Engineer: The target is large ribosomal subunit protein uL23: MIREERLLKVILAPHISEKSTVNAEKHNTVVFRVAIDATKAEIKAAVAKLFEVEVESVRTLVSKGKTKRTGGRVGRRSDWKKAYVTLAAGADIDFVGGAE

The starting design is a 94-residue minibinder: SRAERILRRLARFFEYMHADARLDGMALYPPEIEARVDGDRGVLRLRMTDRSGNALAMRVRVRDGRPELEVLRLDPVFEDIRERFSLMVEFLAR

A model of the two together, with the target as the first chain:
């Protein structure tokens, strides 16, 4: 069971890199940074809710939290999970591309 | 239009982050979101304010199908939210 409140905490930010941009164009796959404890089912539901698109599949990979700023324990985000979210054919997240 | 789609998605993400922050205990006023779209151009104004008077205010302009972000006010409590929003703007600019 996935509560709406939980879904609001799953997706942290898009992951932007040269490879993630190519994946969006070639494989209809977008990459997000997600909560370390997020399951594939939670990620699928959260992406579908946020972008109003149908998700075909989700693959995940854990990354160590080098992006965390130095600070106290409160608000610490040590590790994070990278989600490769493949959209169903015809989903429109990826159609914001340039005029090239 | 593409400008309308970009601004709608950014407005949703702003609301998502506002709702998440409220669930984490921030005492926020309702988010302020205003959009104007004319053809393939548009502007989105966004403001988030807590009960202590801290604020995040931003403007997104879409020109030639590309969103551009301007941060108009940023109090430190909102730095994480501003950074995450900036990444979403960059994502949609691709």

What does the site look like?

Analyst: All structures and outcomes here are computed predictions, so real binding may differ. The binder's first helix lies against target Leu8 and Leu50, with salt bridges to Lys9 and Glu52. Its second helix covers a hydrophobic patch including target Pro14, Ile16, Val30 and Phe51.

Engineer: The first round pairs R5Y with R94D. Binder Arg5, in the first helix, has no stable contact, while the terminal Arg94 grazes target Thr21 and Val96. If built, would this variant bind better than the start?

Analyst: Probably not; it is predicted to fall short. No reliable pose emerges to explain why, and the start remains the incumbent.

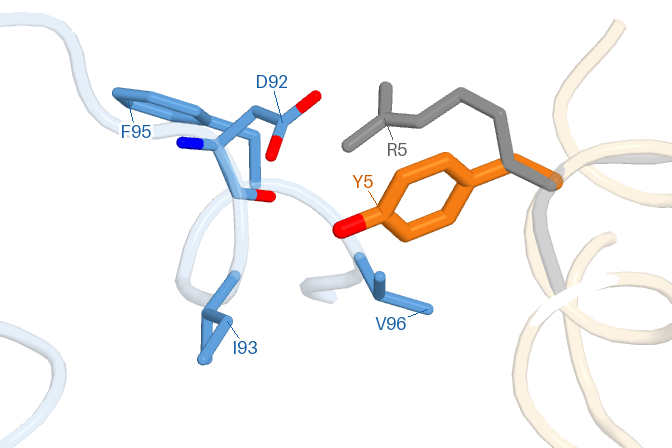
R5Y overlaid on the earlier pose, with the old side chain gray, the new one orange, and target Asp92, Ile93, Phe95 and Val96 blue. Throughout, dashed lines are the polar contacts of just the one model drawn; the text counts only contacts that most of the models share.

Engineer: Binder Leu23, in the first helix, touches target Glu5 and Leu8; Met88, in the second, touches target Pro14 and Phe51. Does L23F with M88V compromise binding?

Analyst: Yes, predicted binding suffers. The pose is uncertain, and neither mutation can be blamed individually.

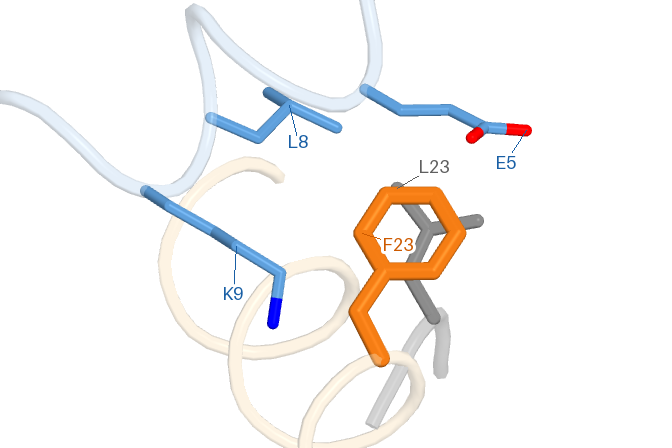
L23F beside target Glu5, Leu8 and Lys9.

Engineer: Binder Arg9, in the first helix, only brushes target Phe51, Asp92 and Ile93. What does R9I do?

Analyst: It greatly strengthens predicted binding and becomes the incumbent. Ile9 nestles against target Leu50 and Phe51, which probably suit a compact hydrophobic group better than a charge. The pose shifts: binder Arg5 gains a hydrogen bond to the target's Phe51 backbone, while binder Tyr16 loses those to Leu7 and Leu8.

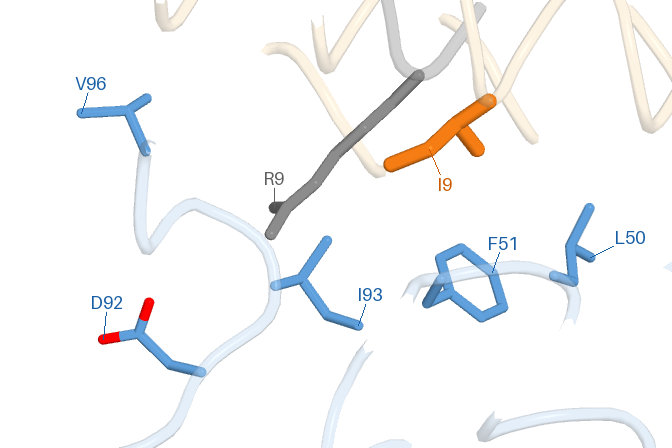
R9I among target Leu50, Phe51, Asp92 and Ile93.

Engineer: Binder Phe91, in the second helix, contacts target Pro14, Val30, Phe32, Phe51 and Ile93. Would F91D beat the incumbent?

Analyst: Probably not; it is expected to fall far short. There is no dependable pose, but burying a carboxylate among those hydrophobic residues is likely costly.

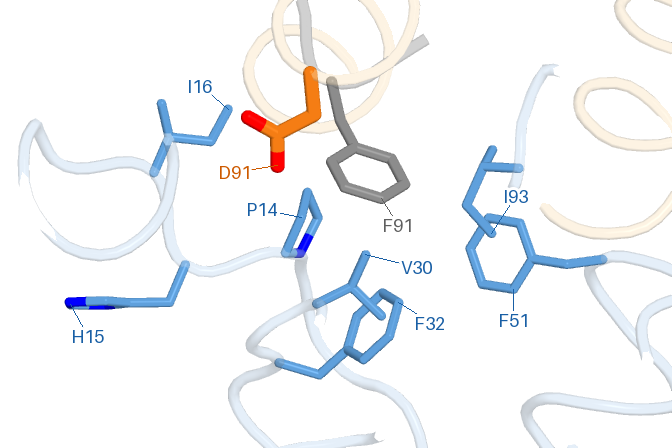
F91D overlaid on the earlier pose, near target Pro14, Val30, Phe32 and Phe51.

Engineer: Binder Tyr16, in the first helix, rests on target Leu8 and Leu50, and binder Arg94 hydrogen-bonds to Thr21. Does Y16L with R94K compromise binding?

Analyst: Yes, severely, in the prediction. Leu16 keeps only target Leu8, and Lys94 loses the hydrogen bond. Leucine may be too short to span the site, though the two effects aren't separated.

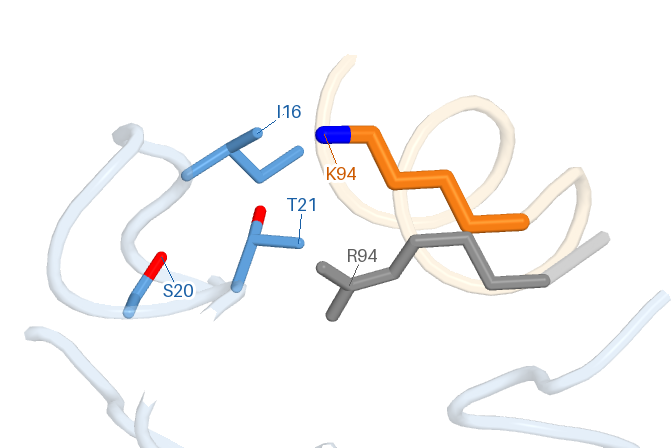
R94K near target Ile16, Ser20 and Thr21.

Engineer: Binder Leu92, in the second helix, skims target Phe51 and Ile93. What does L92F do alongside R94Q, which replaces that same partner of target Thr21?

Analyst: The pair strengthens modelled binding, and both carry forward. Phe92 settles against target Phe51, while Gln94 hardly reaches Thr21. Aromatic packing may outweigh the lost hydrogen bond, but neither mutation is tested alone.

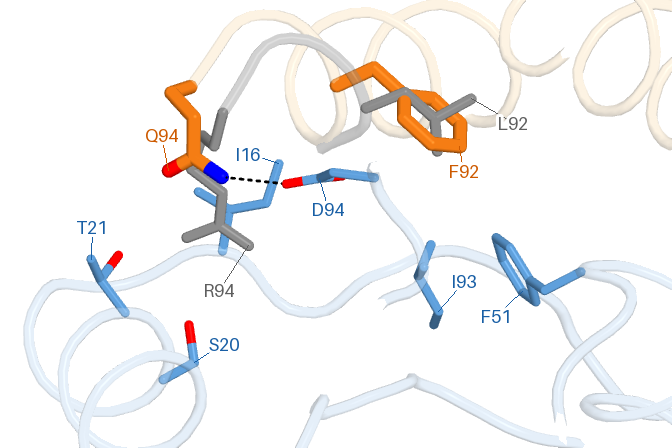
L92F and R94Q with target Ile16, Thr21, Phe51 and Ile93.

Engineer: Binder Ile9 sits against target Leu50 and Phe51. Would an I9M variant bind better than the incumbent?

Analyst: Probably not; it is predicted to be far weaker. Met9 touches target Phe51 and Glu52 but leaves Leu50, and binder Arg5, Arg12 and Arg84 lose hydrogen bonds to the target backbone. Isoleucine's branched shape seems to matter beyond its hydrophobicity.

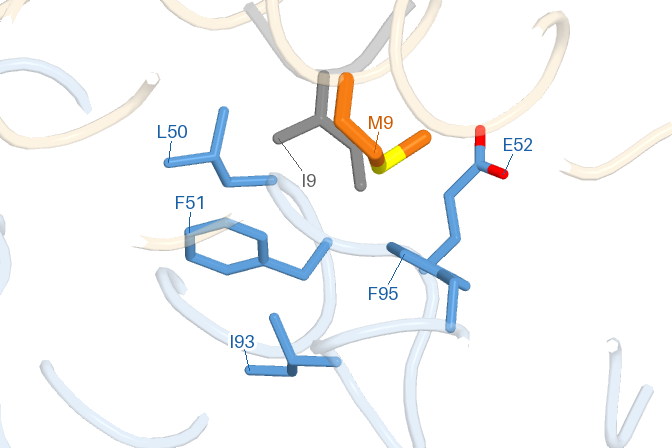
I9M beside target Leu50, Phe51 and Glu52.

Engineer: Binder Tyr16 touches target Leu8 and Leu50, while Ala35 and Ala57, in the binder's strands, make no lasting contact. Do Y16W, A35R and A57V together compromise binding?

Analyst: No, they are a predicted improvement, and all join the incumbent. Trp16 keeps both contacts and adds target Leu7, Ala46 and Lys49. Its broader ring is a plausible reason, since Arg35 and Val57 stay off the interface, but their contribution can't be excluded.

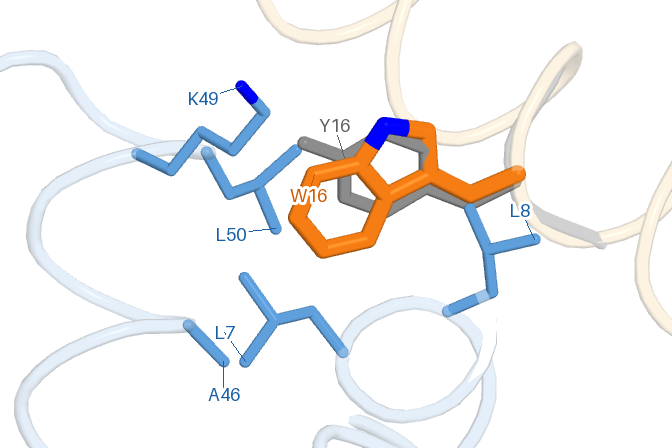
Y16W among target Leu7, Leu8, Ala46, Lys49 and Leu50.

Engineer: In the binder's first helix, Phe13 touches target Leu50. In its second, Arg84 hydrogen-bonds to the target backbone at Ile11 and Leu12, and Phe91 meets Pro14 and Val30. What do F13D, R84M and F91I do?

Analyst: They sharply weaken predicted binding, leaving no trustworthy pose. A charge beside target Leu50 could hurt, as could removing arginine's hydrogen-bond donors.

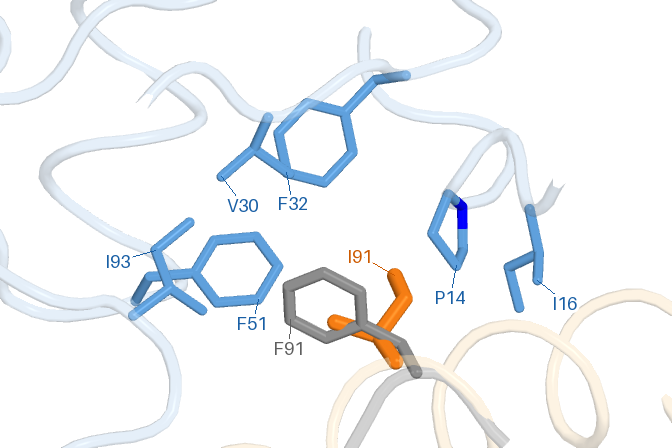
F91I overlaid on the earlier pose, near target Pro14, Val30 and Phe32.

Engineer: Early in the first helix, binder Arg2 hydrogen-bonds to the target's Asp94 backbone, and binder Arg8 forms a salt bridge with Glu52. Would R2K with R8V beat the incumbent?

Analyst: Probably not; they are computed to be about even, so the incumbent stays. Lys2 lies against target Asp94 and Val96, while Val8 has no regular partner. That salt bridge looks dispensable.

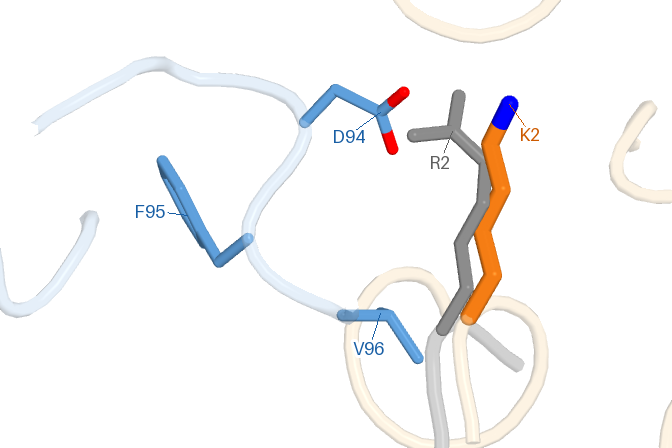
R2K beside target Asp94, Phe95 and Val96.

Engineer: Binder Phe13 contacts target Leu50, and Glu90, in the second helix, contacts target Ile16. Does F13L with E90L compromise binding?

Analyst: Yes, the expected loss is large. Both leucines keep those contacts, but binder Arg84 loses its hydrogen bonds to the target backbone. A smaller residue at 13 might alter how the helices sit, though the cause isn't isolated.

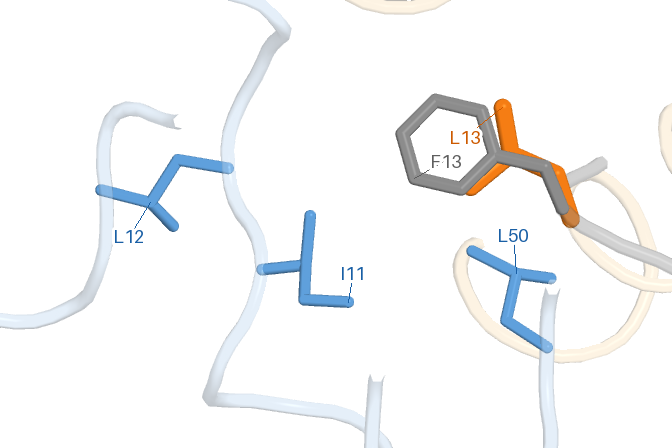
F13L near target Ile11, Leu12 and Leu50.

Engineer: Binder Arg12, in the first helix, hydrogen-bonds to the target's Leu50 backbone and pairs with Glu52. In the second helix, Glu79 has no stable contact and Glu90 touches target Ile16. What do R12T, E79D and E90M do?

Analyst: Nothing notable; predicted binding holds steady and the incumbent stays. Thr12 touches target Leu50, Met90 keeps Ile16, and Asp79 remains unengaged. Arg12's polar contacts appear replaceable in this combination.

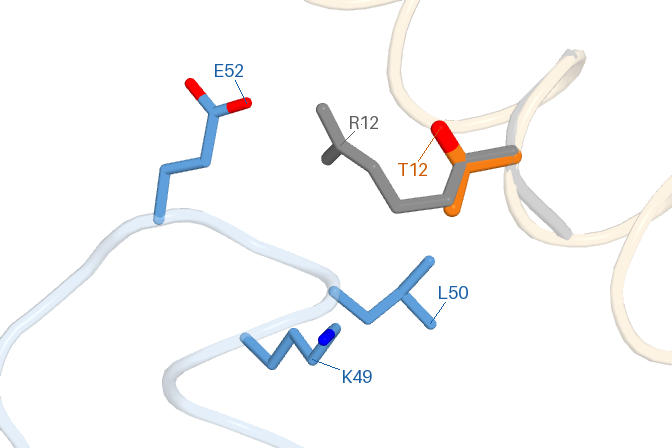
R12T beside target Lys49, Leu50 and Glu52.

Engineer: Would R12Y alone, replacing that same partner of target Leu50 and Glu52, beat the incumbent?

Analyst: Probably not; modelled binding is far weaker. Tyr12 hydrogen-bonds to target Lys49 and leans on it and Leu50. Threonine also gives up Glu52, so the ring's bulk is the likelier problem.

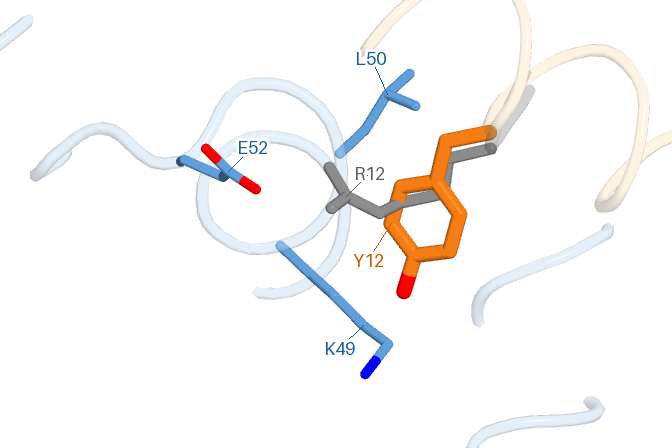
R12Y beside target Lys49, Leu50 and Glu52.

Engineer: Binder Arg8 pairs with target Glu52. Does R8K compromise binding?

Analyst: No, it is predicted to roughly match the incumbent, which stays. Lysine preserves the charge and the salt bridge. Binder Arg2 and Arg5 gain polar contacts without evident benefit.

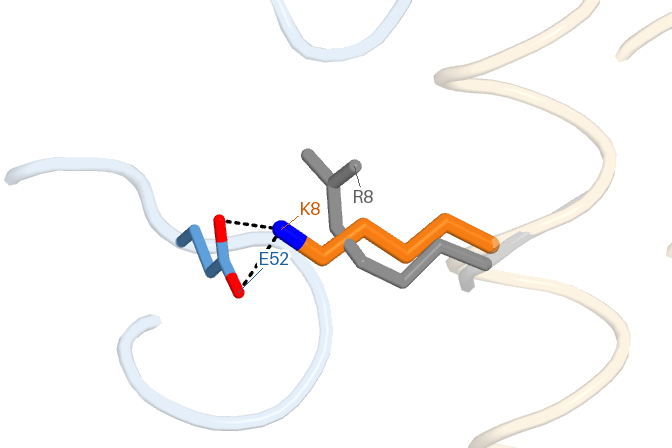
R8K with target Glu52.

Engineer: What about R8D with F91I, changing the binder residues that meet target Glu52 and the Pro14 and Val30 patch, respectively?

Analyst: They weaken predicted binding. Asp8 loses the salt bridge, while Ile91 keeps its contacts and adds target Phe32 and Phe95. Since valine is tolerated at binder position 8, repulsion from Glu52 or loss of the ring at 91 may be responsible.

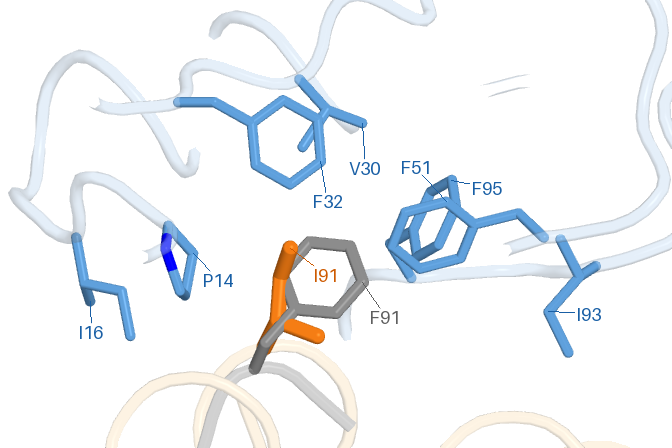
F91I among target Pro14, Val30, Phe32 and Phe95.

Engineer: Binder Ile9 touches target Leu50 and Phe51, and binder Phe13 shares Leu50. Would I9R with F13Y beat the incumbent?

Analyst: Probably not; it is expected to fall far short. Arg9 gains backbone hydrogen bonds and a salt bridge to target Asp94 but leaves Leu50. Tyr13 hydrogen-bonds to the target's Leu12 backbone, while binder Arg84 loses its bond to Ile11. The new polar contacts probably don't repay the cost of shedding water and losing packing.

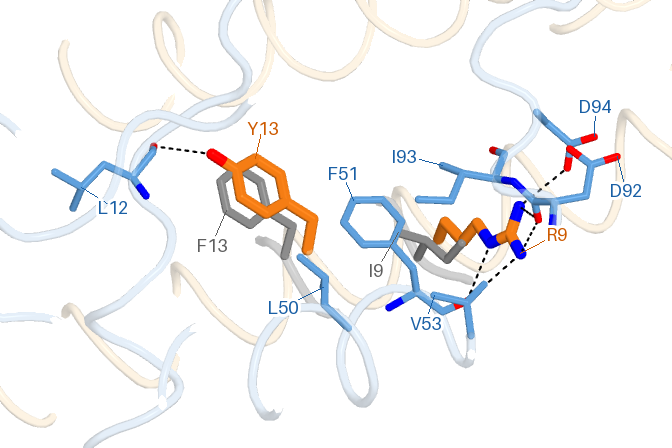
I9R and F13Y with target Leu12, Leu50, Phe51 and Asp94.

Engineer: Which design comes out best overall?

Analyst: The one carrying R9I, Y16W, A35R, A57V, L92F and R94Q, with a confidently modelled interface and far better predicted binding than the start: SRAERILRILARFFEWMHADARLDGMALYPPEIERRVDGDRGVLRLRMTDRSGNALVMRVRVRDGRPELEVLRLDPVFEDIRERFSLMVEFFAQ

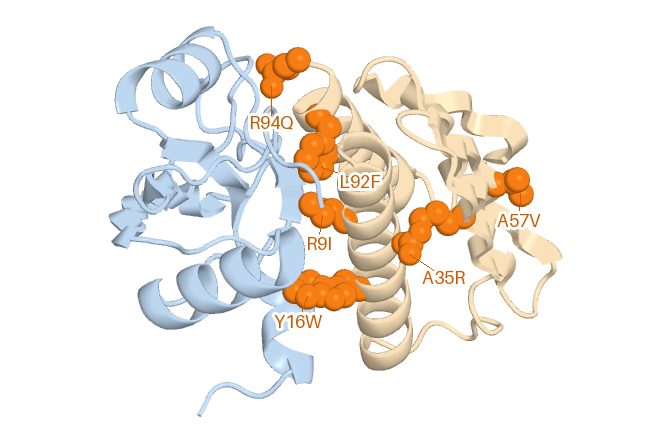
The final complex, with the target pale blue, the binder pale orange and side chains that differ from the start as orange spheres.

Engineer: So what does this target want from a binder?

Analyst: The predictions favor well-fitted hydrophobic side chains around target Leu50 and Phe51. Isoleucine at binder position 9 is the clearest case; tryptophan at 16 and phenylalanine at 92 are favored within combined changes. They also favor keeping binder Phe91 against target Pro14 and Val30 and, less certainly, binder Phe13 and Arg84, whose hydrogen bonding to the target backbone erodes in several much weaker variants.

Binder positions 2, 8, 12 and 90 accept some substitutions, and extra polar contacts alone promise little. The choices to avoid are arginine or methionine at 9, tyrosine at 12 and aspartate at 91, with leucine at 16 and aspartate at 8 also suspect.